# Swapping nanobody side chains against a subtilisin inhibitor domain

The surface this nanobody covers is a patch of β-strands, mixing small, hydrophobic and polar side chains, beside a loop rich in charged residues. It belongs to a subtilisin inhibitor domain-containing protein from Saccharopolyspora. Nothing here is assayed: structures and effects on binding are all model predictions.

Target sequence: MAALLLTPAMANATATTSHLTLTIASKNRAEEPRTVQLRCEPTGGTHPKAAEACKTLLAAGGNFDQIGQSQTGAQCTMVLRPVIASAHGTWQGKPVHFDKEFGNSCQATSNLGTVFDF

Starting nanobody: QVQLQESGGGLVQAGGSLRLSCAASGSIDYIIRMGWYRQAPGKQRELVAAISYHGSTNYANSVKGRFTISRDNAANTVYLQMNSLKPEDTAVYYCNVLFLDRDGEARNYWGQGTQVTVSS

Computed backbone of the complex, before any changes:
Amino acid sequence: MAALLLTPAMANATATTSHLTLTIASKNRAEEPRTVQLRCEPTGGTHPKAAEACKTLLAAGGNFDQIGQSQTGAQCTMVLRPVIASAHGTWQGKPVHFDKEFGNSCQATSNLGTVFDF
Amino acid sequence: QVQLQESGGGLVQAGGSLRLSCAASGSIDYIIRMGWYRQAPGKQRELVAAISYHGSTNYANSVKGRFTISRDNAANTVYLQMNSLKPEDTAVYYCNVLFLDRDGEARNYWGQGTQVTVSS
Repeated sequence: MAALLLTPAMANATATTSHLTLTIASKNRAEEPRTVQLRCEPTGGTHPKAAEACKTLLAAGGNFDQIGQSQTGAQCTMVLRPVIASAHGTWQGKPVHFDKEFGNSCQATSNLGTVFDF
Repeated sequence: QVQLQESGGGLVQAGGSLRLSCAASGSIDYIIRMGWYRQAPGKQRELVAAISYHGSTNYANSVKGRFTISRDNAANTVYLQMNSLKPEDTAVYYCNVLFLDRDGEARNYWGQGTQVTVSS
């Protein structure tokens, strides 16, 4: 009796996904970029703080320009080591194409929260 | 698979000009940054100029005012216009492309290098 093993959930497995490749890379130095995969609803990927990152993005409706500035306990240094924070992929089935420059990685995290804290 | 095609190097007298180009092709979804780096014999590789996708530039202090980086996003090509060349500019010049491939992986990819020699 194989009929009890029907997997109706497979019909819905590919319906809508949120899957982003997030990158922090040096603007000037040719060093290896830091890259993570973030999945939301359900939470997953390689992002070390995936659950909090997903919460932040859900609150912003997947719009990186609407992410509020994170309040940290310390101010960023004035060291100029420019980085490019990038996000590419899909959010709830819609394409995402975001990148923005910051004076250093601390400033990227301060502005974009845990989404770019990796 | 990604390929970088570099051109424009050679021998030039001090005060002269050269233009380098580097065209990227292959499995590229998005180019985050392109740049030129150089390495003289016995020296470490150093930045010459970098340009982001949106056109923001940075230059080494030693080339500021003499070199201009530019890019053609439709052709995935970066250029380095080198004016007022000095013997100190003699080096192998490497193109580097930081890109997102079509599998979603971010990578730095290096050209093979082109020799620039500036005689006095």

Each variant is built on, and compared with, the best design so far, called the current lead. Swaps are always in the nanobody, whose binding loops are CDR1, CDR2 and CDR3.

## Variant 1: p.His54Asn + p.Asn108Arg

His54 in CDR2 rests against target Asp99, and Asn108 in CDR3 hydrogen-bonds to the backbone of target Glu31. With both swaps, predicted binding is essentially unchanged, so the starting design stays.

The nanobody shifts: Arg108 bonds to the backbone of target Ser26, while Asn54 only grazes target Asp99 and binder Tyr30 lets go of it. Gains and losses may cancel.

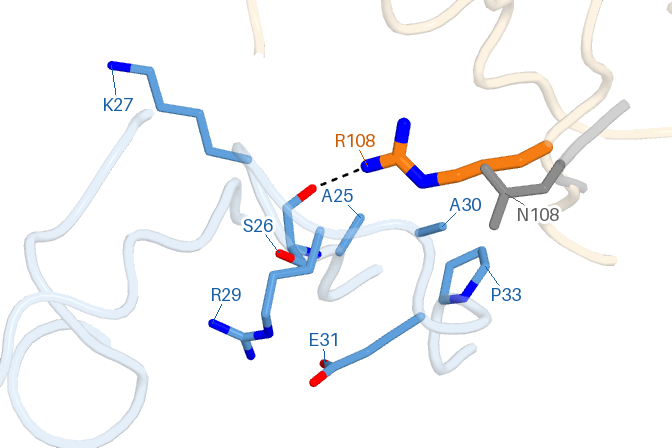
The p.Asn108Arg swap near target Ser26 and Glu31, with the old side chain gray, the new one orange and target residues blue. The close-ups each come from a single predicted structure, whose polar contacts are dashed; the text follows the consensus of the predictions, so the two can differ.

## Variant 2: p.Ser56Asn

Ser56 in CDR2 hydrogen-bonds to target Lys27 and Glu101. Asparagine scores far below the current lead, with no reliable bound arrangement. Where serine holds these partners, a longer side chain may not fit.

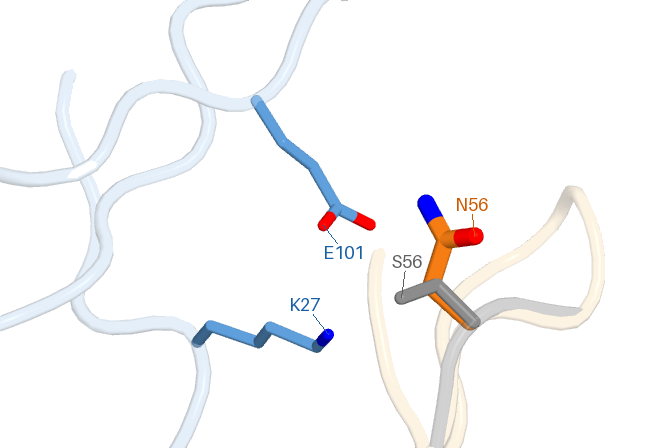
The p.Ser56Asn swap overlaid on the earlier pose, beside target Lys27 and Glu101.

## Variant 3: p.Ile32Phe

Ile32 in CDR1 makes a hydrophobic contact with target Ile84. Phenylalanine is predicted to diminish binding sharply. The nanobody's placement becomes uncertain, perhaps because the ring is too bulky.

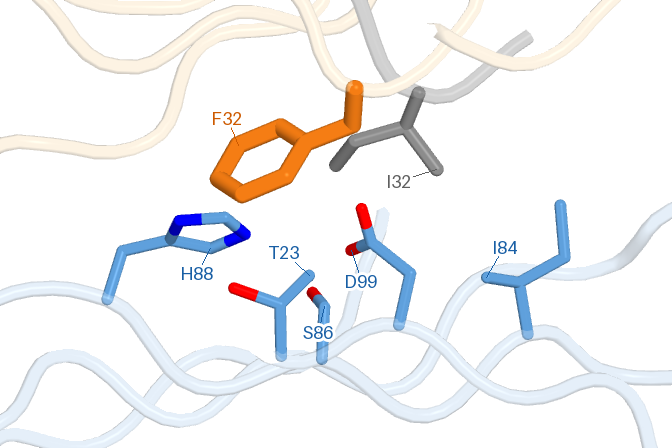
The p.Ile32Phe swap near target Thr23, Ile84 and His88.

## Variant 4: p.Tyr30Ser

Tyr30 in CDR1 lies against target His88 and Asp99, hydrogen-bonding to the latter. With serine, predicted binding is greatly reduced, and no convincing complex forms. Serine probably offers too little nonpolar surface to cover the histidine.

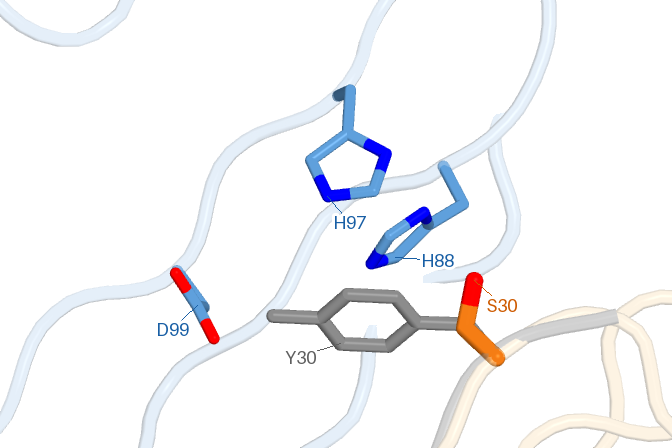
The p.Tyr30Ser swap overlaid on the earlier pose, near target His88 and Asp99.

## Variant 5: p.Tyr30Val + p.His54Asn + p.Asn108Arg

The swaps of variant 1 return, and valine replaces the tyrosine touching target His88 and Asp99. Predicted binding is improved, making this the current lead.

In a shifted pose, Val30 still touches target His88, while Asn54 and Arg108 bond to the target backbone at His97 and Ser26, respectively. Binder Arg33 gains a salt bridge to target Glu101. Only valine separates this from variant 1, so it makes the difference in this background, possibly by keeping nonpolar contact while letting the loops settle.

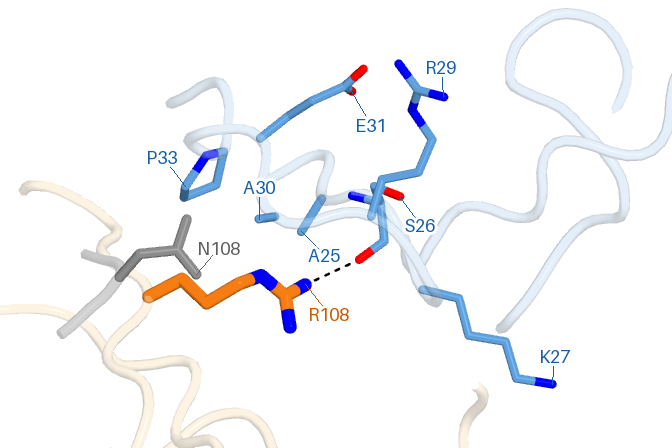
The p.Asn108Arg swap near target Ser26, Lys27 and Glu31.

## Variant 6: p.Asn58His + p.Leu98Tyr

Asn58 in CDR2 hydrogen-bonds to target Glu101; Leu98 in CDR3 sits against target Ala25 and Pro33. The variant scores far below the current lead and cannot be placed reliably. Either new ring might crowd the interface.

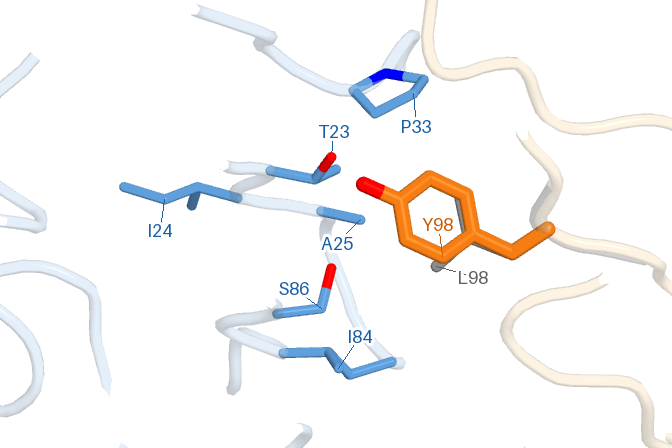
The p.Leu98Tyr swap overlaid on the earlier pose, near target Ala25 and Pro33.

## Variant 7: p.Ile32Pro + p.Gly104Leu + p.Arg108Lys

Ile32 now touches target Thr23. In CDR3, the Gly104 backbone bonds to target Gln37, and Arg108 to the backbone of target Ser26. Predicted binding is strongly reduced, with no dependable pose. Adding proline or removing glycine could distort a loop, and lysine lacks arginine's forked hydrogen-bonding tip, but no single swap can be blamed.

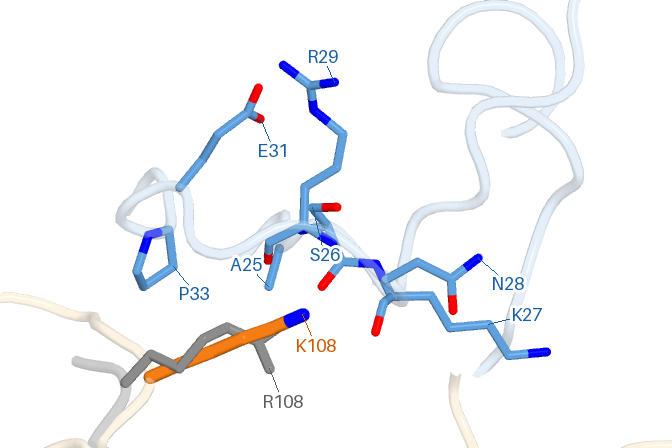
The p.Arg108Lys swap overlaid on the earlier pose, near target Ser26 and Glu31.

## Variant 8: p.Arg108Asn

Arg108, bonded to the backbone of target Ser26, reverts to asparagine. This is predicted to diminish binding greatly.

Asn108 leans on target Pro33 instead, and binder Tyr53 loses its bond to target His97. Arginine therefore matters in this background, probably because it can reach the backbone carbonyls around the target loop.

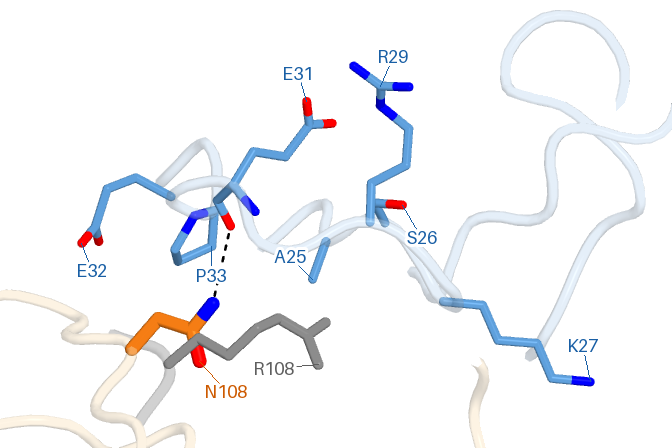
The p.Arg108Asn swap near target Ser26 and Pro33.

## Variant 9: p.Ala106Phe

Ala106 in CDR3 nestles among target Thr23, Pro33 and Thr35, its backbone bonding to the last. Phenylalanine scores far below the current lead, leaving the docking uncertain. A space suited to a methyl group probably cannot hold a ring.

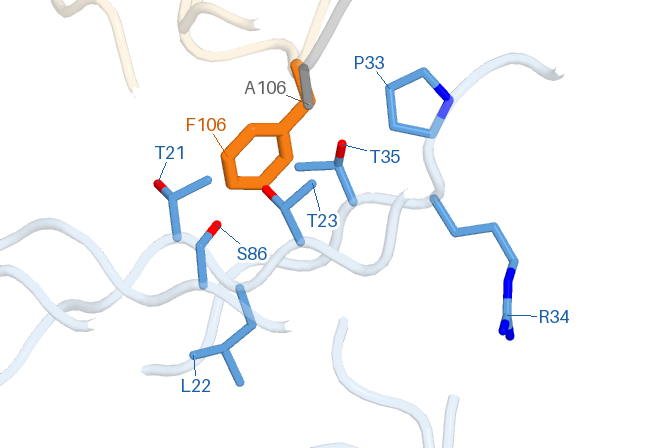
The p.Ala106Phe swap overlaid on the earlier pose, among target Thr23, Pro33 and Thr35.

## Variant 10: p.Ile32Thr

Threonine replaces the isoleucine touching target Thr23. Predicted binding is heavily reduced, and no clear pose emerges. Together with variant 3, this suggests a need for both moderate size and hydrophobicity.

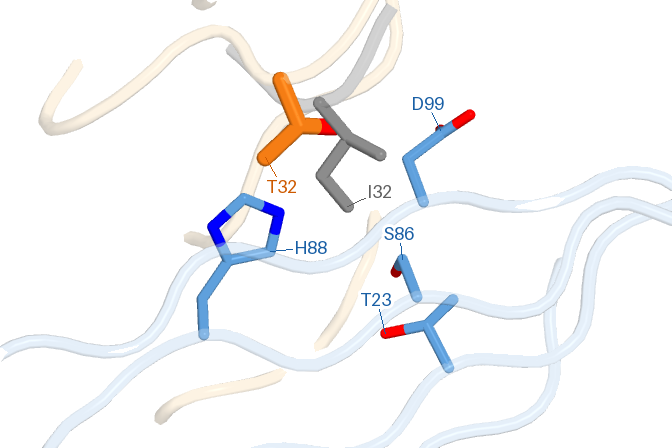
The p.Ile32Thr swap overlaid on the earlier pose, near target Thr23 and His88.

## Variant 11: p.Ser56Asn + p.Leu100Ala

Ser56 now has no consistent target partner, and Leu100 in CDR3 touches target Thr21. The pair is predicted to boost binding and is carried forward.

Asn56 hydrogen-bonds to target Asp99, while Ala100 only brushes target Thr21. Unlike in variant 2, serine has no bonds to lose, which may explain why asparagine now fits. Neither swap is tested alone in this background, so the credit cannot be divided.

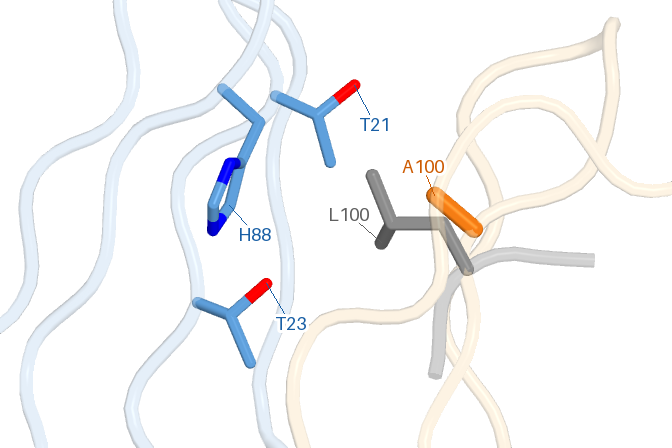
The p.Leu100Ala swap near target Thr21, Thr23 and His88.

## Variant 12: p.Arg33Ile

Arg33 in CDR1 lies against target Lys27 and Ile84 and bonds to the lysine's backbone. The isoleucine variant scores above the current lead and replaces it.

Ile33 keeps only the contact with target Ile84, while the backbones of binder Tyr53 and Asn54 gain bonds to target Asp99. A compact hydrophobic residue plausibly suits this spot, and removes a positive charge beside the lysine.

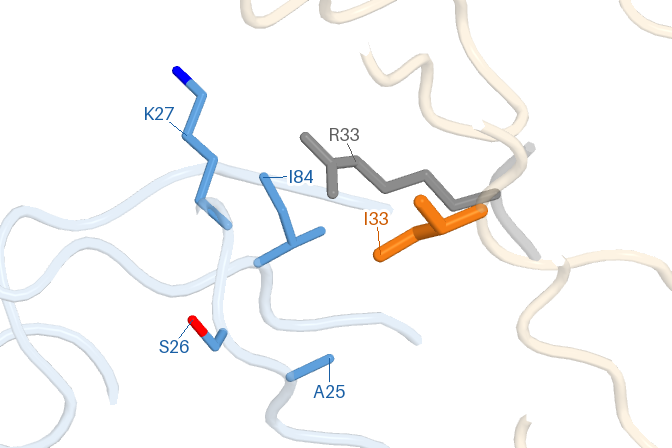
The p.Arg33Ile swap near target Lys27 and Ile84.

## Variant 13: p.Val30Ser + p.Arg108His

Val30 touches target His88. Arg108 now runs along target Ala30 and Glu32, making backbone-mediated bonds with target Glu31 and Glu32. With both swapped, predicted binding is greatly reduced.

Ser30 still meets target His88, and His108 holds target Ala30 and Glu31 but loses Glu32. Less nonpolar surface at one position and less positive charge at the other could both contribute.

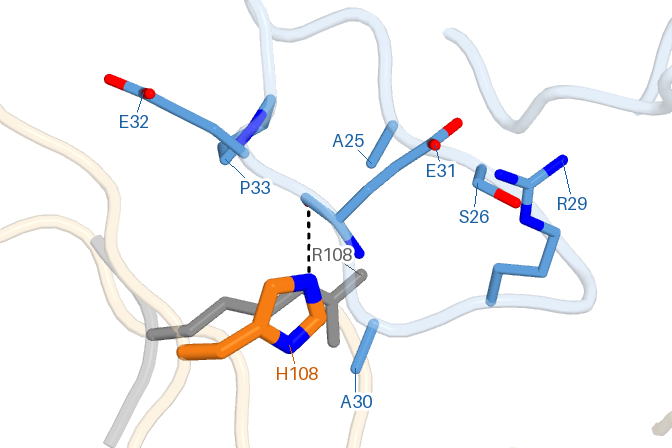
The p.Arg108His swap near target Ala30, Glu31 and Glu32.

## Variant 14: p.Val30Ile + p.Asn54Ser + p.Arg108Asn

Val30 contacts target His88, Asn54 bonds to target His97 and Asp99, and Arg108 lines the target loop. The variant scores far below the current lead.

Ile30 keeps its partner, Ser54 bonds to target Asp99 but not His97, and Asn108 makes no lasting contact. Variant 8 makes the lost arginine a likely cause, though it is not isolated here.

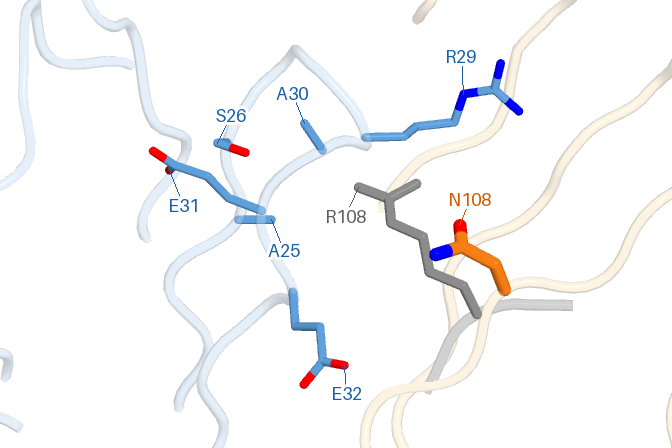
The p.Arg108Asn swap near target Ala30, Glu31 and Glu32.

## Variant 15: p.Tyr53Gln + p.Ala106Lys + p.Arg108Val

Tyr53 in CDR2 covers target His88 and His97, Ala106 touches target Thr35, and Arg108 holds the target loop. These swaps are predicted to diminish binding severely. Without a trustworthy pose, the lost ring, crowding by lysine and the missing arginine all remain possible causes.

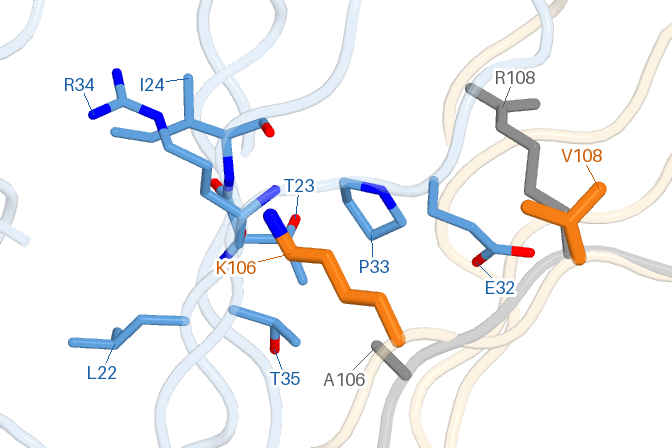
The p.Arg108Val + p.Ala106Lys swaps overlaid on the earlier pose, near target Glu32, Pro33 and Thr35.

## Variant 16: p.Leu98Arg

Leu98 rests on target Pro33. With arginine, predicted binding is sharply reduced and the placement is unresolved. Burying a long, charged side chain against proline is probably costly.

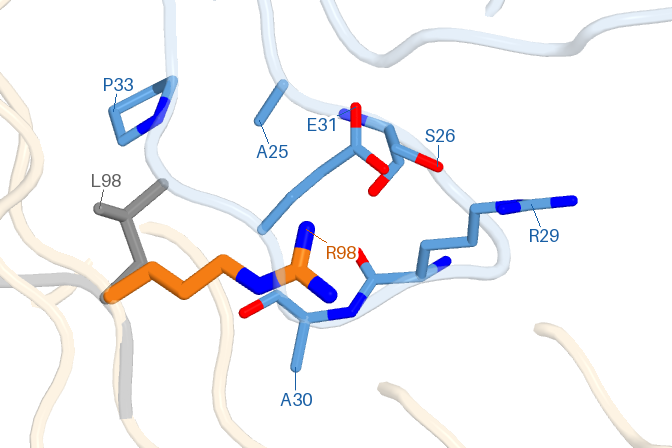
The p.Leu98Arg swap overlaid on the earlier pose, near target Ala25 and Pro33.

## The resulting design

The best design is variant 12, carrying p.Tyr30Val + p.Arg33Ile + p.His54Asn + p.Ser56Asn + p.Leu100Ala + p.Asn108Arg. Its predicted binding is greatly improved over the start, and its interface is modelled with confidence.

Final sequence: QVQLQESGGGLVQAGGSLRLSCAASGSIDVIIIMGWYRQAPGKQRELVAAISYNGNTNYANSVKGRFTISRDNAANTVYLQMNSLKPEDTAVYYCNVLFADRDGEARRYWGQGTQVTVSS

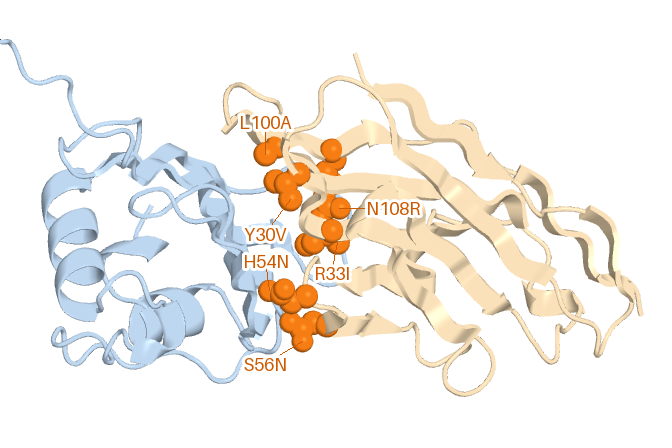
The final complex, with the target pale blue, the nanobody pale orange and side chains that differ from the start as orange spheres.

## What this target wants

On the strands, the predictions favor medium-sized hydrophobic side chains in CDR1: Val30 and Ile32 against target His88, and Ile33 against target Ile84. In CDR2 they favor neutral hydrogen-bonding groups, with Ser52, Asn54 and Asn56 gathered around target Asp99 and the Tyr53 ring over target His88 and His97.

At the target loop, they favor a long, positive Arg108 beside target Glu31 and Glu32, and a nonpolar Leu98 on target Pro33. Nanobody framework residues Tyr37 and Trp110 add contact with target Ala30.

The predictions argue against an aromatic ring at binder positions 32 or 106, a small polar residue at 30 or 32, arginine at 98, and shortening Arg108. These preferences can depend on context, so a swap such as p.Ser56Asn deserves another look once the pose has moved.